The target is the anaerobic ribonucleoside-triphosphate reductase-activating protein from Erysipelotrichaceae.

Target sequence: MRYHNITKDDMLNGKGLRSVLWLAGCDHACPGCHNPITWSLQGGIEFDEEAKAELFASLDNDYIDGVTLSGGDPLNLHNRKDVTTLVKELKEKFPNKSVWVYTGYLYDDVKDLELMEYIDVLVDGKFIEAQLSPSIPWVGSSNQKVIDVKKTREADRIIVV

Starting minibinder sequence: NLIERLEKIMDEFSDENGMEVPEYVKDLYEDIKNKPDLSEETEKHIEEQFKELLDEYAEFLKQ

Predicted structure:
Amino acid sequence: MRYHNITKDDMLNGKGLRSVLWLAGCDHACPGCHNPITWSLQGGIEFDEEAKAELFASLDNDYIDGVTLSGGDPLNLHNRKDVTTLVKELKEKFPNKSVWVYTGYLYDDVKDLELMEYIDVLVDGKFIEAQLSPSIPWVGSSNQKVIDVKKTREADRIIVV
Amino acid sequence: NLIERLEKIMDEFSDENGMEVPEYVKDLYEDIKNKPDLSEETEKHIEEQFKELLDEYAEFLKQ
Repeated sequence: MRYHNITKDDMLNGKGLRSVLWLAGCDHACPGCHNPITWSLQGGIEFDEEAKAELFASLDNDYIDGVTLSGGDPLNLHNRKDVTTLVKELKEKFPNKSVWVYTGYLYDDVKDLELMEYIDVLVDGKFIEAQLSPSIPWVGSSNQKVIDVKKTREADRIIVV
Repeated sequence: NLIERLEKIMDEFSDENGMEVPEYVKDLYEDIKNKPDLSEETEKHIEEQFKELLDEYAEFLKQ
């Protein structure tokens, strides 16, 4: 998979202070998308062992609460295998840090993916410009949900954070 | 210190907009208060993001 950036000490893309991995690849093409440069699967640079080492080093600080996967769509079909491997490694290395994933897919469309076992929060849904809502934390538009994945899986109904 | 600067930012928002900061912003502030041993660079990044968040919300309120 490919990525555009790793941002550090981020407080705008999930609860607490976080590292954010901005992945390439998105098929949603949302009108008014904040990151259209991330749509191309050929954008950015390869997420290699050096990139992973940078991400993991950024998480190895007691004040960092976790990692967010965003950018294009981490759950794009071309990213899913590599994202699954990454979130498993993240939970193995940092079991006490949260993993957040932003996706344009809906929870019900992705709930059976293996990677769902290893993420704490899914922010689902496409950005809808007409529903732009800065007053709702961590979503771009009011149709999106901030989903507690563990509680949702246990209850078999969507539970938001 | 960082905490005093964040409090000042929230107070200025409230004075300029006639309302308290959103509750989730208060939650972010409280989370920051509990962080140990932040570097000066990290503190600067936190302050910049905190200001950006409230500026974006203030722009939304004008619409």

All structures and binding outcomes here were computed predictions, not laboratory measurements.

The first variant carried p.Gln49Lys and p.Leu53Val in the binder's third helix. Gln49 had hydrogen-bonded to the backbone of target Asp9 and Met11, while Leu53 lay against target Leu12. The pair was expected to reduce affinity, so the starting design remained the parent. No reliable binding arrangement emerged, perhaps because lysine cannot accept hydrogen bonds as an amide does and valine has less reach than leucine.

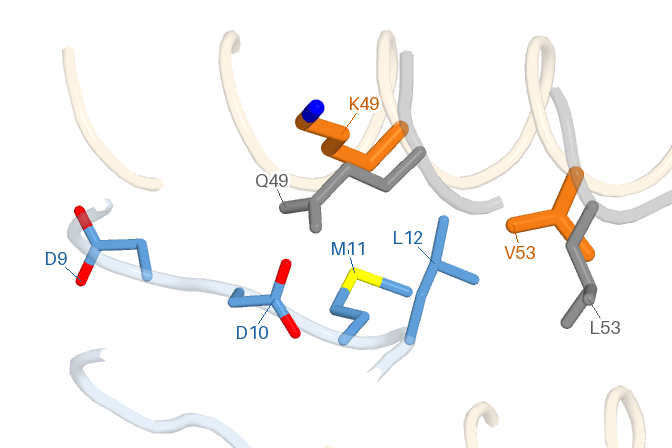
Mutations p.Gln49Lys and p.Leu53Val, with old side chains gray, new ones orange, and target Asp9, Asp10, Met11 and Leu12 blue. The close-ups each come from a single predicted structure, whose polar contacts are dashed; the text goes by what most predictions agree on, which may be fewer bonds.

Next came p.Tyr24Lys, p.Asp31Gln, p.Ile32Tyr and p.Phe50Arg. In the second helix, Tyr24 had contacted target Pro134, Ser135 and Pro137, Asp31 sat near the like-charged target Asp65, and Ile32 lacked a steady partner. Binder Phe50 touched target Met11. Affinity was expected to fall sharply. The complex could not be modelled reliably; placing charges against proline and methionine may have outweighed any relief of repulsion.

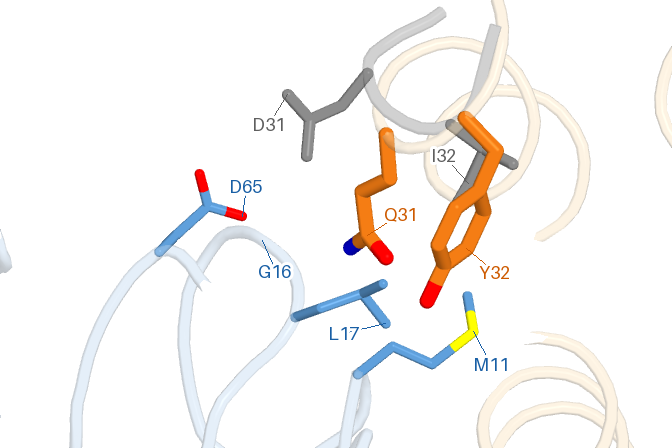
Mutations p.Asp31Gln and p.Ile32Tyr, overlaid on the parent's pose, near target Met11, Gly16, Leu17 and Asp65.

Mutations p.Thr42Tyr and p.Gln49Tyr replaced a threonine that hydrogen-bonded to target Asp9 and touched target Tyr63, along with the backbone-binding glutamine. They were expected to reduce affinity greatly. The binder's placement was uncertain, possibly because the rings crowded the target loop around Asp9.

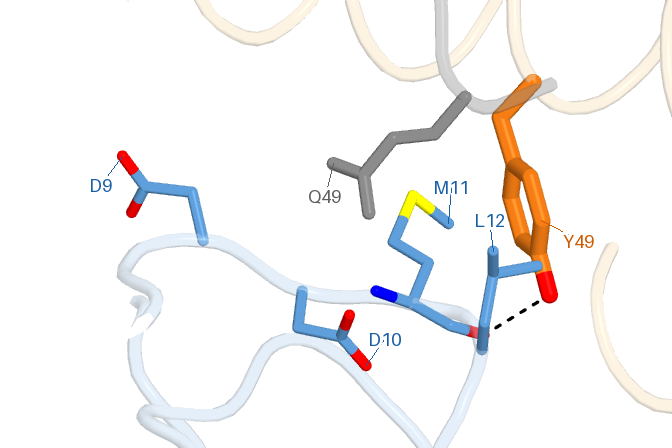
Mutation p.Gln49Tyr beside target Asp9 through Leu12.

Another variant combined p.Tyr24Phe, p.Leu28Phe, p.Lys35Glu and p.Phe60Val. Tyr24 had hydrogen-bonded to the target's Pro134 backbone, Leu28 touched target Met11, Lys35 formed a salt bridge with target Asp65, and Phe60 met target Leu132 and Pro134. A large loss of affinity was expected. No dependable complex emerged. Charge reversal opposite target Asp65 was a plausible cause, though it was not tested alone.

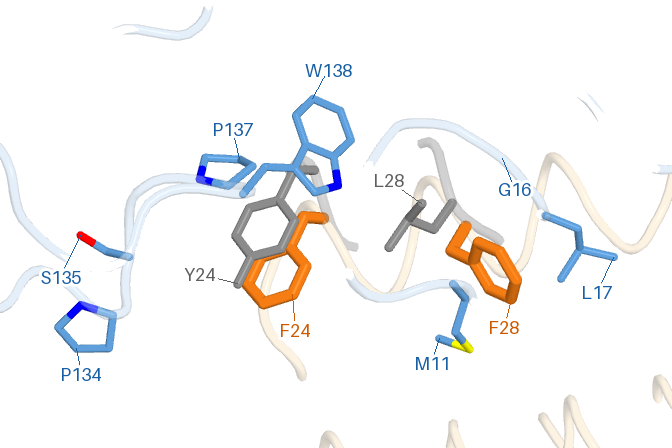
Mutations p.Tyr24Phe and p.Leu28Phe near target Met11, Pro134, Pro137 and Trp138.

With p.Ile46Val and p.Tyr57Lys, the third helix changed where it met target Leu17 and target Pro134 and Ser135, respectively. Affinity was expected to stay about the same, and the parent was retained. Val46 touched target Met11 and Leu17, whereas Lys57 only grazed target Ser135. Either the tyrosine contributed little or gains elsewhere, including a hydrogen bond from binder His45 to target Asp9, compensated.

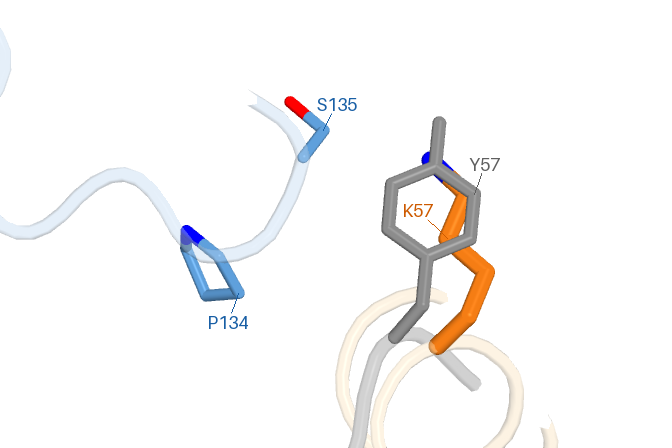
Mutation p.Tyr57Lys beside target Pro134 and Ser135.

The pair p.Leu38Asn and p.Phe60Tyr altered a loop leucine resting on target Tyr63 and the ring beside target Leu132 and Pro134. This variant was expected to reduce affinity. Its position was unresolved, but both mutations introduced polar groups at largely nonpolar contacts, where shedding water was probably costly.

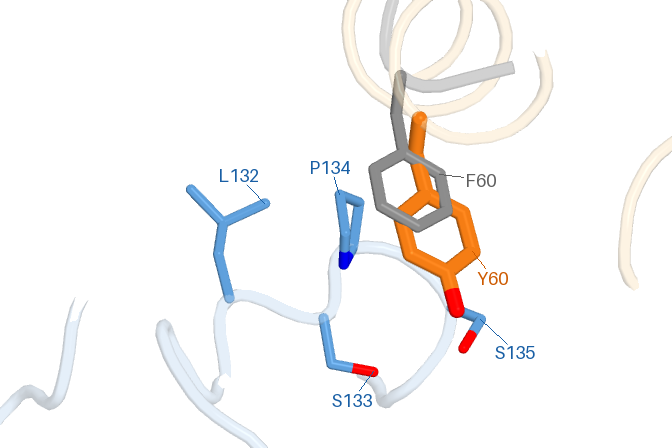
Mutation p.Phe60Tyr beside target Leu132 through Ser135.

In the next variant, p.Tyr24Phe removed the hydroxyl bonded to the target's Pro134 backbone, and p.His45Lys replaced a third-helix residue that brushed target Asp9. Together they were expected to enhance affinity, and this became the parent. Phe24 still lay against target Ser135 and Pro137, while Lys45 formed a salt bridge with target Asp9. The longer, positively charged side chain likely suited that carboxylate.

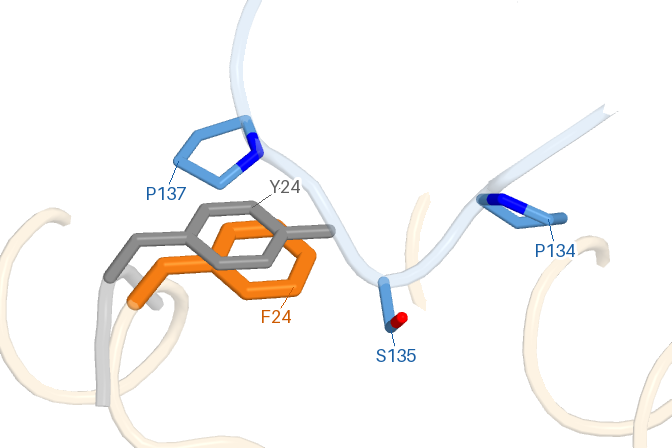
Mutation p.Tyr24Phe beside target Pro134, Ser135 and Pro137.

Mutations p.Lys35Tyr and p.Gln49Trp followed. Lys35, in a binder loop, had engaged target Leu17, Asp65 and the Tyr63 backbone, while Gln49 held the target's Asp9 and Met11 backbone. They were expected to reduce affinity severely. No trustworthy arrangement resulted, and the rings probably could not reproduce these polar interactions.

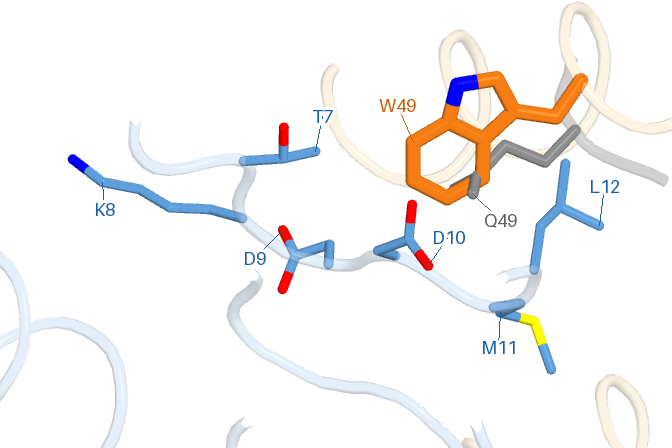
Mutation p.Gln49Trp beside target Thr7 through Leu12.

Then p.Leu2Phe changed a first-helix residue with no steady target contact, and p.Phe24Tyr restored the original ring beside target Ser135 and Pro137. Little change in affinity was expected, so neither was kept. Tyr24 regained its hydrogen bond, while Phe2 stayed off the interface. This suggested that the hydroxyl mattered little and that Lys45 had supplied the earlier gain.

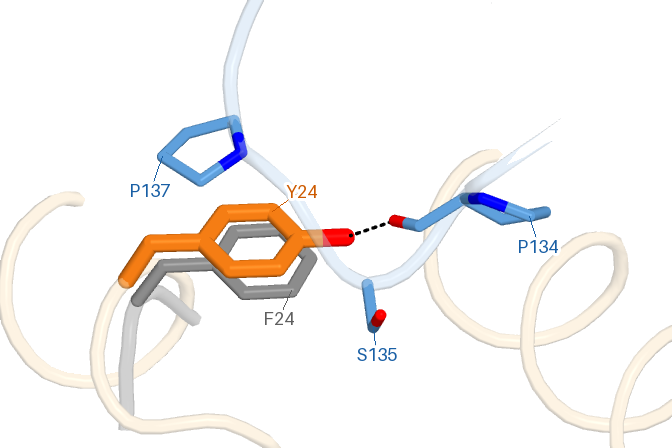
Mutation p.Phe24Tyr beside target Pro134, Ser135 and Pro137.

Histidines entered through p.Leu38His and p.Phe60His, replacing residues that touched target Tyr63 and Pro134, respectively. The variant was expected to reduce affinity substantially. Its binding geometry was uncertain, although the outcome again suggested that at least one of these sites preferred a nonpolar partner.

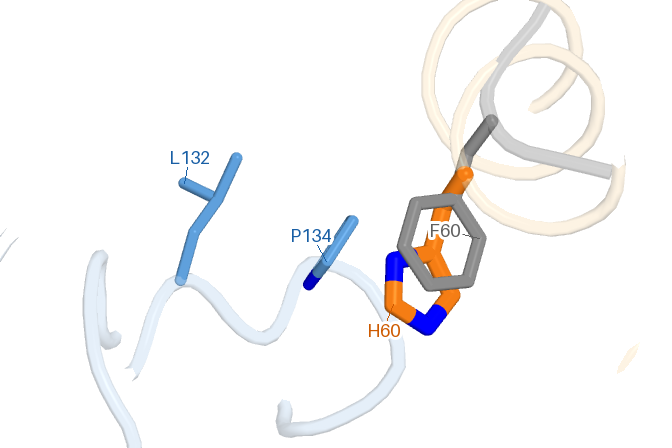
Mutation p.Phe60His near target Leu132 and Pro134.

Another combination comprised p.Leu28Gln, p.Asp31Asn, p.Leu38Phe and p.Glu56Arg. Leu28 had contacted target Met11 and Trp138, Asp31 grazed target Lys15, Leu38 touched target Tyr63, and Glu56 had no steady partner. The set was expected to enhance affinity and became the parent. Gln28 hydrogen-bonded to the backbone of target Met11, Gly14 and Gly16, and Asn31 to target Asp65. Phe38 spanned target Leu17 and Tyr63, while Arg56 skimmed target Leu12 and Pro134. Both the amides and the larger nonpolar surface may have helped, but their contributions were not separated.

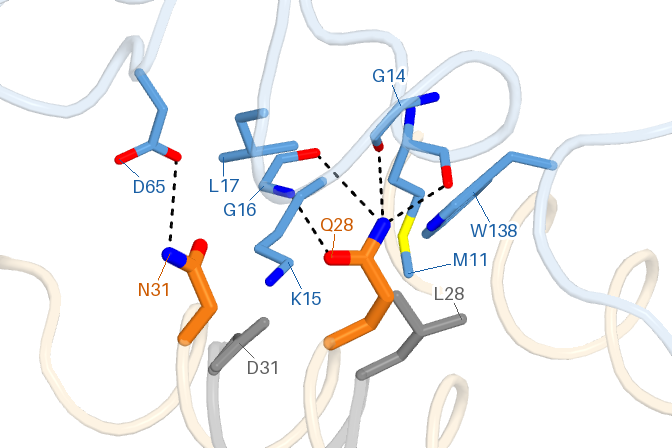
Mutations p.Leu28Gln and p.Asp31Asn near target Met11, Gly14, Gly16, Asp65 and Trp138.

That parent received p.Phe24Tyr, p.Gln28Glu, p.Gln49Arg and p.Arg56Phe. Phe24 had touched target Pro137 and Trp138, both glutamines bound the target backbone, and Arg56 made only glancing contacts. A steep drop in affinity was expected. Glu28 retained hydrogen bonding only to target Gly16, and Arg49 bonded to the backbone of target Lys8 and Asp9, no longer Met11. Tyr24 lost target Trp138, and Phe56 found no steady partner. Disrupted backbone recognition was the likely problem; glutamate, unlike glutamine, cannot donate side-chain hydrogen bonds.

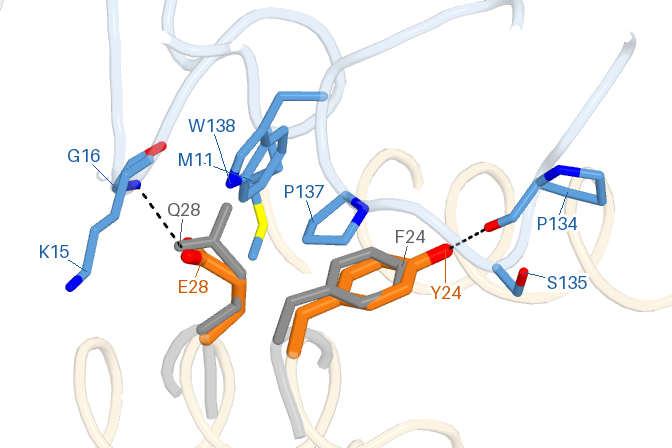
Mutations p.Gln28Glu and p.Phe24Tyr near target Met11, Gly16, Pro137 and Trp138.

Mutations p.Pro36Arg and p.Gln49Met replaced a loop proline against target Tyr63 and the glutamine bonded to target Asp9 and Met11. They were expected to reduce affinity. Arg36 scarcely reached target Tyr63, and Met49 lay along target Asp9 through Leu12 without hydrogen bonding. Filling the glutamine's space seemed insufficient, though losing the rigid proline could also have mattered.

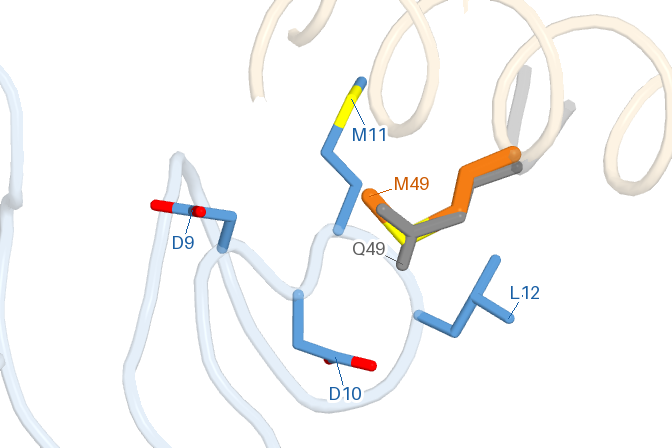
Mutation p.Gln49Met beside target Asp9 through Leu12.

Near the binder's C terminus, p.Arg56Gln and p.Phe60Met changed residues that respectively brushed and rested on target Pro134. Affinity was expected to be essentially unchanged, and the parent stayed. Gln56 made no steady contact, while Met60 preserved the one with target Pro134, suggesting that nonpolar bulk could serve without a ring.

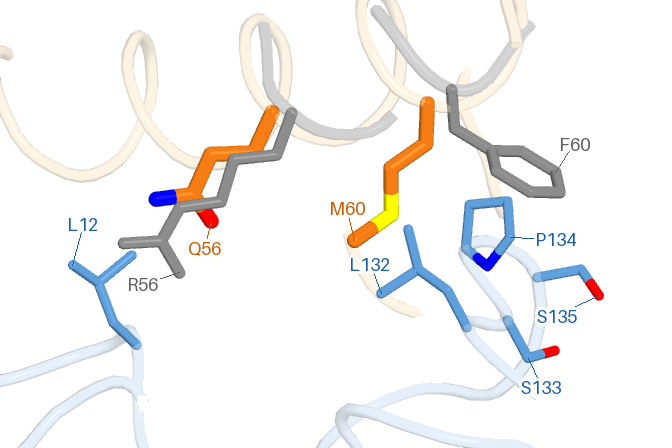
Mutations p.Phe60Met and p.Arg56Gln near target Leu12, Leu132 and Pro134.

The mutations p.Asp27Glu and p.Thr42Val affected an aspartate without steady target contact and a threonine that now only grazed target Asp9 and Tyr63. Expected to enhance affinity, the pair was carried forward. Glu27 just reached target Lys15, and Val42 settled against target Asp9 and Tyr63. Exchanging a hydroxyl for a methyl group may have improved the fit, with possible help from the longer acid's attraction to lysine.

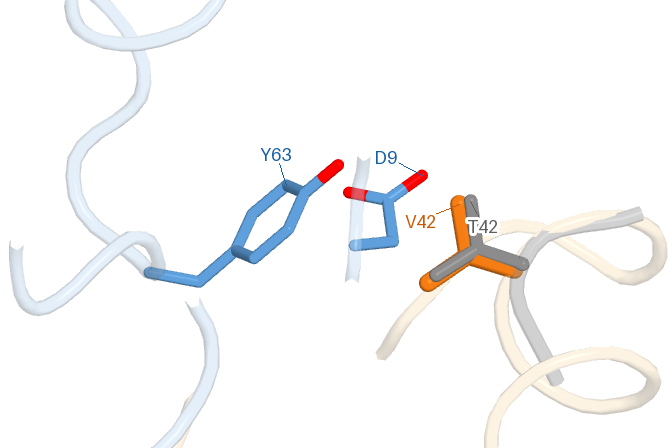
Mutation p.Thr42Val beside target Asp9 and Tyr63.

The third helix then received p.Glu48Asp, p.Phe50Met, p.Glu52Phe and p.Leu53Met. Glu48 had no steady partner, Phe50 touched target Met11, and Glu52 and Leu53 met target Leu12. This variant was expected to enhance affinity and was adopted. Phe52 and Met53 both contacted target Leu12, Met50 only brushed target Met11, and Asp48 stayed clear. Binder Ile46 gained contact with target Met11, although Asn31 lost its hydrogen bond and Phe24 lost target Trp138. More hydrophobic surroundings for target Leu12 plausibly outweighed these losses.

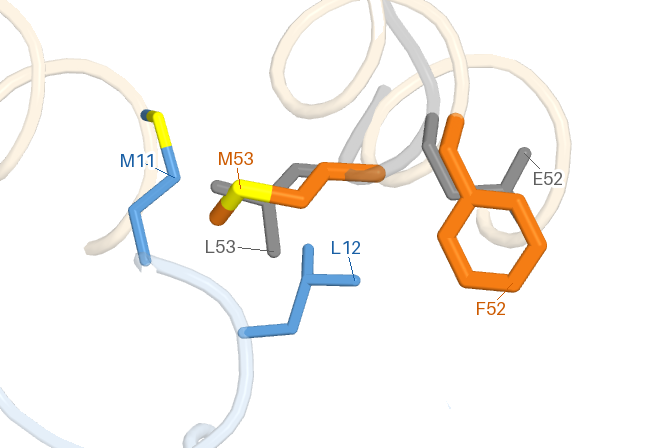
Mutations p.Leu53Met and p.Glu52Phe beside target Met11 and Leu12.

That variant was the best overall, with a confidently modelled interface and a far higher expected affinity than the starting design.

Final sequence: NLIERLEKIMDEFSDENGMEVPEFVKEQYENIKNKPDFSEEVEKKIEDQMKFMLDRYAEFLKQ

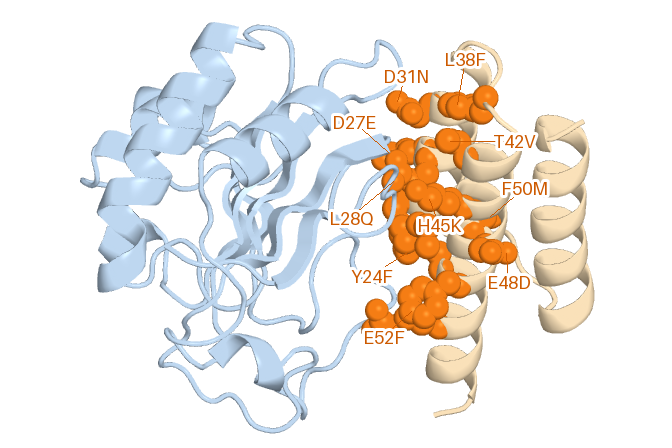
The final complex, with the target pale blue, the binder pale orange, and side chains differing from the start as orange spheres.

For this target, the predictions favored glutamines at binder positions 28 and 49, hydrogen-bonding to the target backbone between Asp9 and Gly16, and lysines at 35 and 45, pairing with target Asp65 and Asp9. They also favored nonpolar side chains at 32, 38, 42 and 46 around target Leu17 and Tyr63, and at 52 and 53 against target Leu12. Target Pro137 suited phenylalanine or tyrosine at binder position 24, and target Pro134 suited phenylalanine or methionine at 60. Binder positions 56 and 57 appeared more tolerant.

The predictions argued against replacing binder Gln49 or Lys35, putting an acid at 28, or making 38 and 60 polar. Because mutations were always combined, these preferences remained inferences about individual positions.